Q: The target is a bacterial AAA family ATPase: MTTSKNLVVGLVGVCTSGKTTLGTRLKAQGYHVRHIAQEHSFVKDMWQRIAKPDMLIFLDVSYEVSKQRRSMDWTQADYNEQQRRLMHAREHADLHIQTDLLNAEEVEAQALAFLKKAGSETE

The starting nanobody, numbered sequentially rather than by an antibody scheme, is: QLQLVESGGGLVQAGGSLRLSCTASGSVSRMGWFRQGPGKEREFVAYIKWIDGTTYYADSVKGRFTISRDNAKNTLYLQMNSLKSEDTAVYYCAAPAPSPLGYLVWGKGTRVTVSS

The two are predicted to dock like this:
């Protein structure tokens, strides 16, 4: 199963969705992770054209919870625009994690369970 | 297996009140309420941290809704006052599955209809 960690894992989601934290945690577990800034891209499928991950994980969060996590200017309009830029990635994600009630450890546990299963099936 | 069972939904006139309940079959760290209105995506309503009772509310319900828990009954409540037609939705209770699983467990939902 250790060879399954050769898969390139892409992470996408709005600001405050926890991408950086999950990325750091998965890298510590030996996974190849690409943090993909799709939420800032005017190209709807940049994640696919440029990053080309083997597995895509979409980290989702509601506006209300995202606002609580962010201490700066973060409006409904900002959130909606990032979600719009993420629509293609959301539709093609291999795993969708709703993070509203989850802490970093719980998000990691869900991602690891998925990746271990996916790696097992690709070998 | 953690199970969440909601109750208390129904038909109510605008300006009225309802209390929703959700009983958990096992230990929980946090619980929350979400809702899905007709033709809308599911949206956050409120959550409570189980150990210290810290609460968080969506702006649209602040001052009208109160989330609370009864530790002895392992039950989550949502007191909904001053109900408006836009509060019409299926209300869902949710909690993280016990470690190490991490996914959200959802109740079946309870329907709230606010008539004008």
């Amino acid at each position: 199963m250790t060879t399954s960690k050769n898969l390139v894992v892409g992470l996408v989601g709005v600001c405050t969705s926890g991408k950086t934290t999950l990325g750091t945690r998965l890298k510590a577990q030996g996974y190849h992770v690409r943090h993909i800034a799709q939420e800032h891209s005017f190209v709807k499928d940049m994640w696919q054209r440029i990053a080309k991950p083997d597995m895509l994980i979409f980290l989702d969060v509601s506006y209300e919870v995202s606002k609580q996590r962010r201490s700066m200017d973060w409006t409904q309009a900002d959130y909606n625009e990032q979600q719009r830029r993420l629509m293609h990635a959301r539709e093609h994600a291999d795993l969708h994690i709703q993070t509203d009630l989850l802490n970093a450890e719980e998000v990691e546990a869900q991602a690891l369970a998925f990746l271990k299963k996916a790696g097992s099936e690709t070998e | 297996q953690l199970q969440l069972v909601e109750s208390g939904g129904g038909l109510v006139q605008a300006g009225g009140s309802l209390r929703l309940s959700c009983t958990a079959s096992g230990s929980v760290s946090r619980m929350g309420w979400f809702r899905q209105g007709p033709g809308k995506e599911r949206e956050f309503v409120a959550y409570i941290k189980w150990i210290d009772g810290t609460t968080y509310y969506a702006d649209s319900v602040k001052g009208r809704f109160t989330i609370s828990r009864d530790n002895a009954k392992n039950t989550l409540y949502l007191q909904m006052n001053s109900l408006k037609s836009e509060d019409t939705a299926v209300y869902y209770c949710a909690a993280p599955a016990p470690s190490p699983l991490g996914y959200l467990v959802w109740g079946k939902g309870t329907r709230v209809t606010v008539s004008s």

A: All structures and effects described here come from computational prediction, not measurement.

Q: What happens with the binder mutations P96A and L104H?

A: Both original residues rest on target L101 and L102, and P96 also meets target E106. The pair is expected to reduce affinity sharply. No reliable binding pose emerges, perhaps because the target leucines lose hydrophobic cover, but neither mutation can be blamed alone.

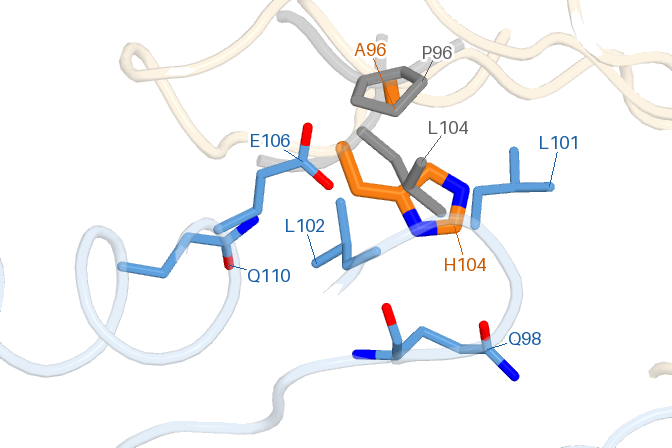
P96A and L104H near target L101, L102 and E106, with old side chains gray, new ones orange and target residues blue. Each close-up shows one of several predicted models, with close polar atoms joined by dashes; the text follows the consensus of the predictions, so the two can differ.

Q: What about Y56L?

A: Binder Y56 lies against target Q68. This mutation is expected to enhance affinity, and the variant becomes the working design. Leucine keeps that contact and adds target E64 and V65. Elsewhere, binder F34 reaches target Q98, binder F44 meets target S62, and binder E41 forms a salt bridge with target R90. The smaller side chain may let this whole face settle closer.

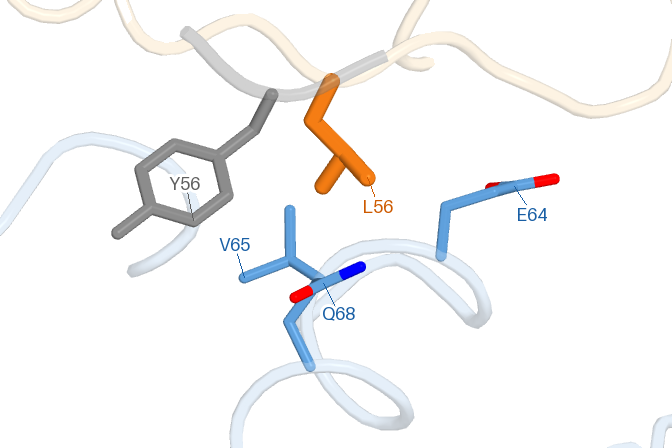
Y56L beside target E64, V65 and Q68.

Q: And S29K with P96E?

A: Binder S29 grazes target E106, while P96 sits on target L101 and L102. A large drop in affinity is expected, and the binder cannot be placed with confidence. Glutamate plausibly suits neither the leucines nor the nearby acid, though S29K may contribute.

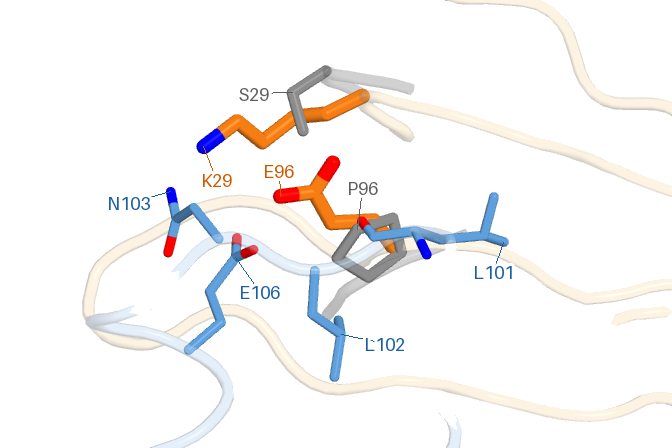
S29K and P96E near target L101, L102, N103 and E106.

Q: How does P100L fare?

A: Binder P100 only brushes target A109. Leucine is expected to reduce affinity. It gains no contact, and the binder loses its links from F34, E41 and L56 to target Q98, R90 and E64, respectively. Proline's stiffness may help set the binding angle.

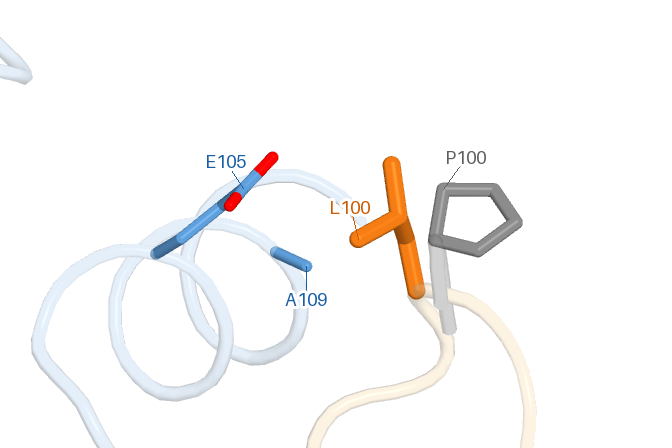
P100L near target E105 and A109.

Q: What do L56R and L104N do together?

A: Binder L56 contacts target E64, V65 and Q68, and L104 contacts target Q98, L101 and L102. Expected affinity falls steeply. Arginine retains only target Q68, adding a hydrogen bond, while asparagine bonds to the target Q98 backbone and keeps L102. The salt bridge to target R90 also disappears. The new hydrogen bonds apparently fail to repay the lost contacts.

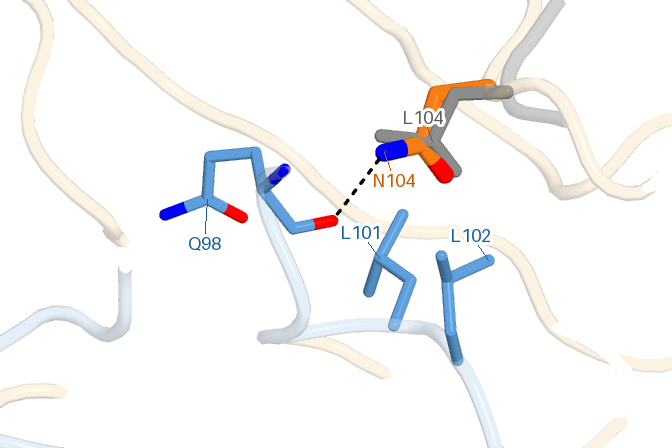
L104N beside target Q98, L101 and L102.

Q: What about G32L?

A: Binder G32 lies just within reach of target L101. The mutation is expected to reduce affinity greatly, and leaves no dependable pose. Glycine probably provides space for the target leucine that a bulky side chain would fill.

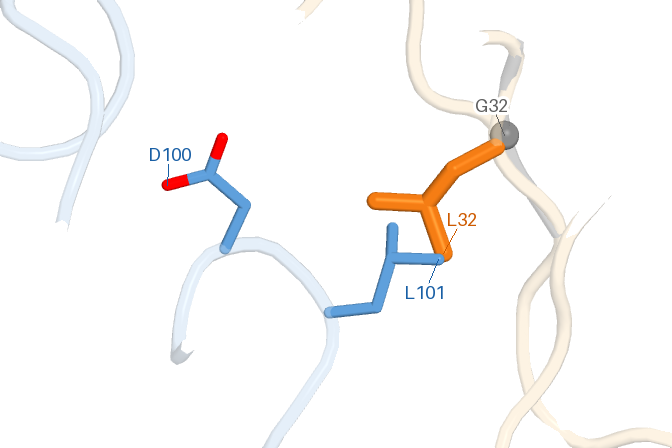
G32L overlaid on the earlier design's pose, near target D100 and L101.

Q: And P96V?

A: Binder P96 rests against target L101 and L102. Lower affinity is expected with valine. It keeps both contacts, and binder W106 gains target Q98, but binder Y103 leaves target Q110. This suggests that proline shapes the loop as well as supplying nonpolar surface.

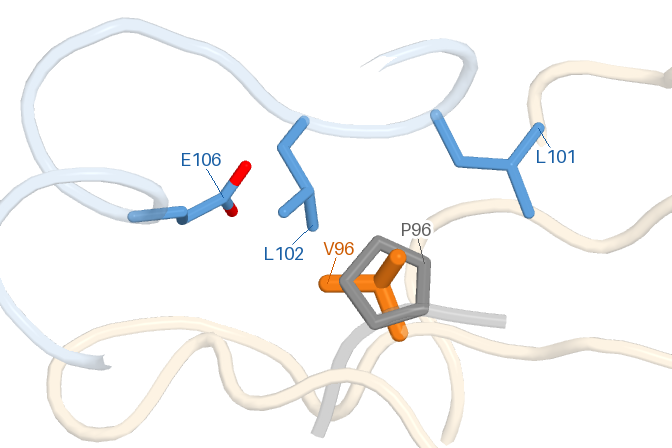
P96V beside target L101, L102 and E106.

Q: What follows from P96K with G102I?

A: Binder P96 covers the two target leucines, and G102 skims target L102, E106, A109 and Q110. Together the mutations are expected to reduce affinity severely. No convincing complex forms; a buried charge, crowding at the glycine, or both could be responsible.

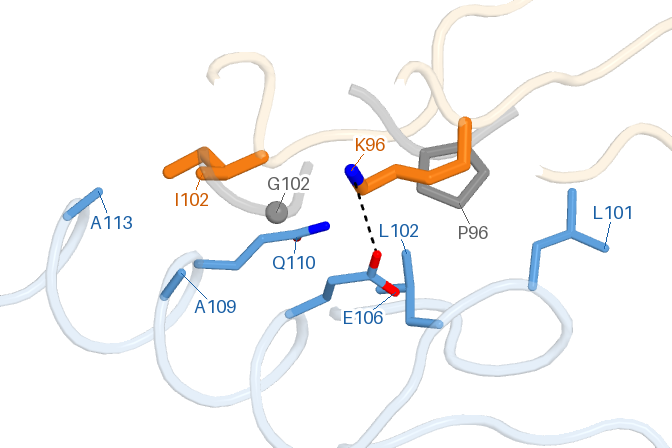
P96K and G102I near target L101, L102, E106, A109 and Q110.

Q: How about Y47L and L104F?

A: Binder Y47 touches target V65 and L101, and binder L104 touches target Q98, L101 and L102. The prediction is much weaker binding, without a trustworthy pose. Reshaping two neighbors of target L101 at once may spoil the fit around it.

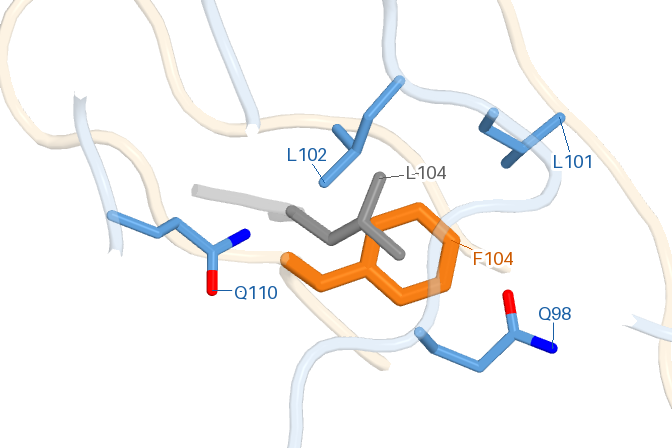
L104F near target Q98, L101 and L102.

Q: What happens with S29R and R30I?

A: Binder S29 grazes target E106, while R30 forms a salt bridge with it and a hydrogen bond to the target L101 backbone. The pair is expected to enhance affinity, and both join Y56L in the working design. Binder R29 takes over both polar interactions and touches target N103, while I30 lies against target L101. The gain may come from keeping the arginine anchor while adding hydrophobic contact.

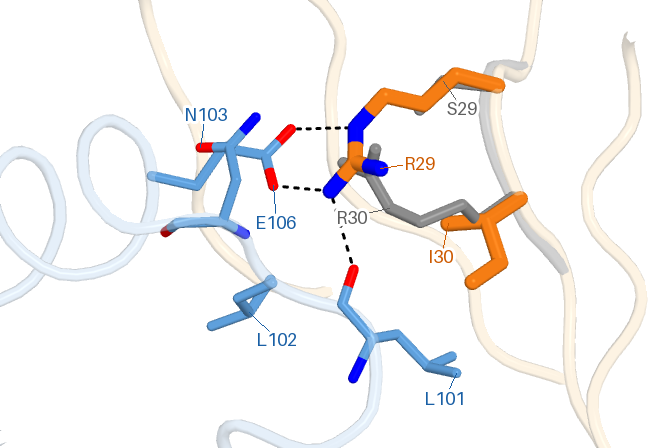
S29R and R30I beside target L101, N103 and E106.

Q: And Y103L with L104N?

A: Binder Y103 leans on target Q110, and L104 on target L101 and L102. Expected affinity is essentially unchanged, so the working design stays as it is. Binder L103 hardly reaches target Q110, and N104 keeps only target L102 of the two leucines. New hydrogen bonds, from N104 to the target Q98 backbone and from the binder G102 backbone to target Q110, may compensate. This tolerance hints that L56R was the costlier half of its earlier pairing with L104N, although the backgrounds differ.

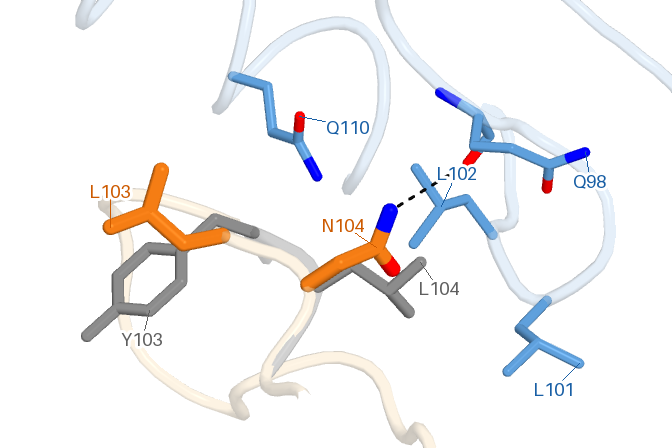
Y103L and L104N near target Q98, L101, L102 and Q110.

Q: What about Y103L with L101K, at the binder's own position 101?

A: Binder L101 makes only glancing contact with target A109 and Q110, and Y103 rests on that glutamine. The combination is expected to enhance affinity, and both mutations enter the working design. Binder K101 lies along target E105, E106 and A109, forms a salt bridge with E105, and bonds through its backbone to target Q110. Binder L103 makes little contact, and R29 and P96 lose their packing against target N103 and L101, respectively. Lysine's match to this acidic helix is the likely benefit, though no variant isolates it.

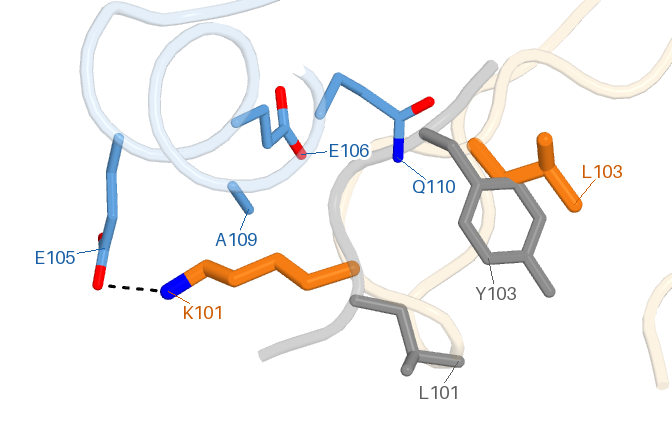
L101K and Y103L beside target E105, E106, A109 and Q110.

Q: How does A95D fare?

A: Binder A95 lightly touches target L101. Aspartate is expected to reduce affinity drastically, with no reliable pose. A charge beside that enclosed leucine probably costs too much to strip of water.

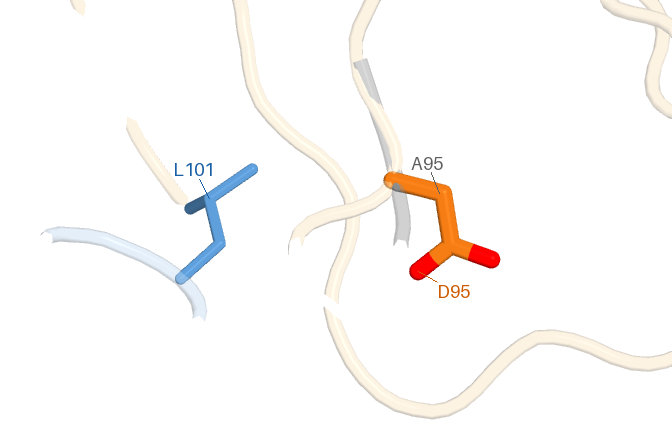
A95D overlaid on the earlier design's pose, near target L101.

Q: What do A94M and G102H do?

A: Binder A94 brushes target L101, and G102 skims target L102, E106 and Q110. Far lower affinity is expected. Methionine settles against target L101, but histidine finds no stable partner, and binder K101 loses its packing on target E105 and A109 and its bond to Q110. Added bulk may push the loop off the helix.

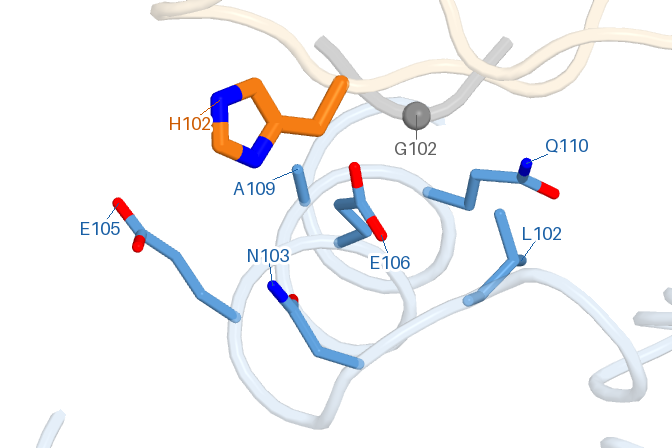
G102H near target L102, E105, E106, A109 and Q110.

Q: And G102P with L103M?

A: Binder G102 has faint contacts with target L102, E106 and Q110, and binder L103 with Q110 alone. These mutations are expected to reduce affinity. Proline presses against target E106 and A109, methionine stays marginal, and contacts return from binder F34 to target Q98 and from binder L56 to target E64. However, binder K101 again loses the same helix contacts, which may outweigh those gains.

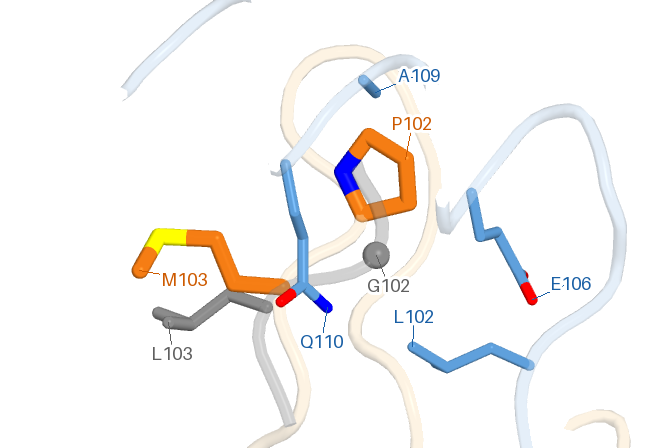
G102P and L103M beside target E106, A109 and Q110.

Q: What about the reversion I30R?

A: Binder I30 sits against target L101. Restoring arginine is expected to reduce affinity substantially. Binder R30 touches that leucine, bonds to its backbone and pairs with target E106, but binder R29 loses its own bond to that backbone, and binder K101 loses its bond to target Q110. The adjacent arginines seem to compete for one site.

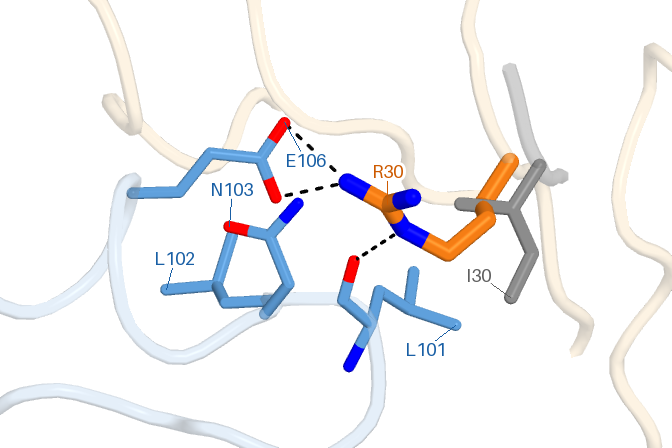
I30R beside target L101, N103 and E106.

Q: How do P96Q and L104F fare together?

A: Binder P96 rests on target L102 and E106, and binder L104 on target L101. The pair is expected to reduce affinity sharply. The binder's placement becomes uncertain, so no new contacts explain the loss. Giving up proline's rigidity or fitting a larger ring beside the target leucine could be responsible, and this variant cannot separate the two.

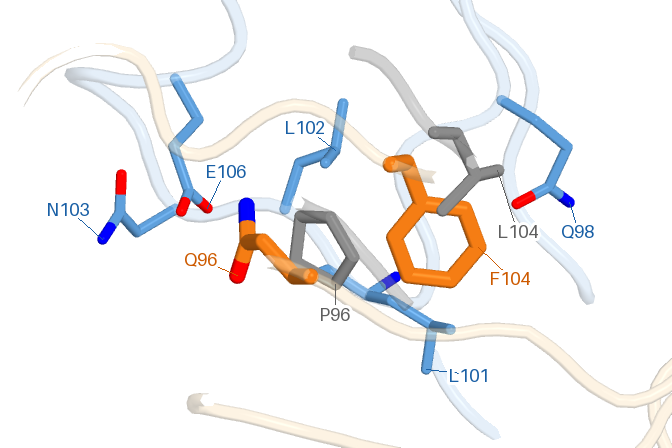
P96Q and L104F overlaid on the earlier design's pose, near target L101, L102 and E106.

Q: Which design comes out best overall?

A: The working design carrying S29R, R30I, Y56L, L101K and Y103L, whose expected affinity is far above that of the start and whose interface is confidently predicted: QLQLVESGGGLVQAGGSLRLSCTASGSVRIMGWFRQGPGKEREFVAYIKWIDGTTLYADSVKGRFTISRDNAKNTLYLQMNSLKSEDTAVYYCAAPAPSPKGLLVWGKGTRVTVSS

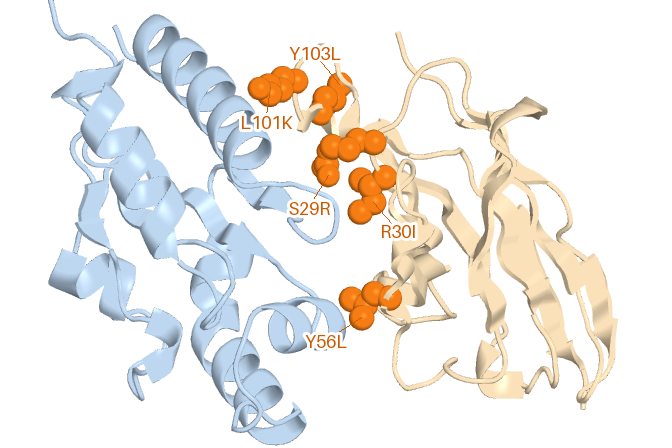
The final complex, with the target pale blue, the binder pale orange and side chains that differ from the start as orange spheres.

Q: What does this target want from a binder?

A: The predictions favor nonpolar cover for target L101 and L102, supplied by binder I30, F34, Y47, P96 and L104. Beside it, they favor positive side chains with separate acidic partners: binder R29 for target E106, and binder K101 for target E105. At the target helix bearing E64, V65 and Q68, binder F44, Y47 and A58 provide packing, and leucine is preferred to tyrosine at binder position 56.

They also favor keeping binder P96 and P100, and the small residues G32, A95 and G102, although G102 changes only alongside other mutations. The things to avoid are bulk at binder position 32, charge at 95 or 96, a second arginine at 30, and loop changes that pull binder K101 from the target helix.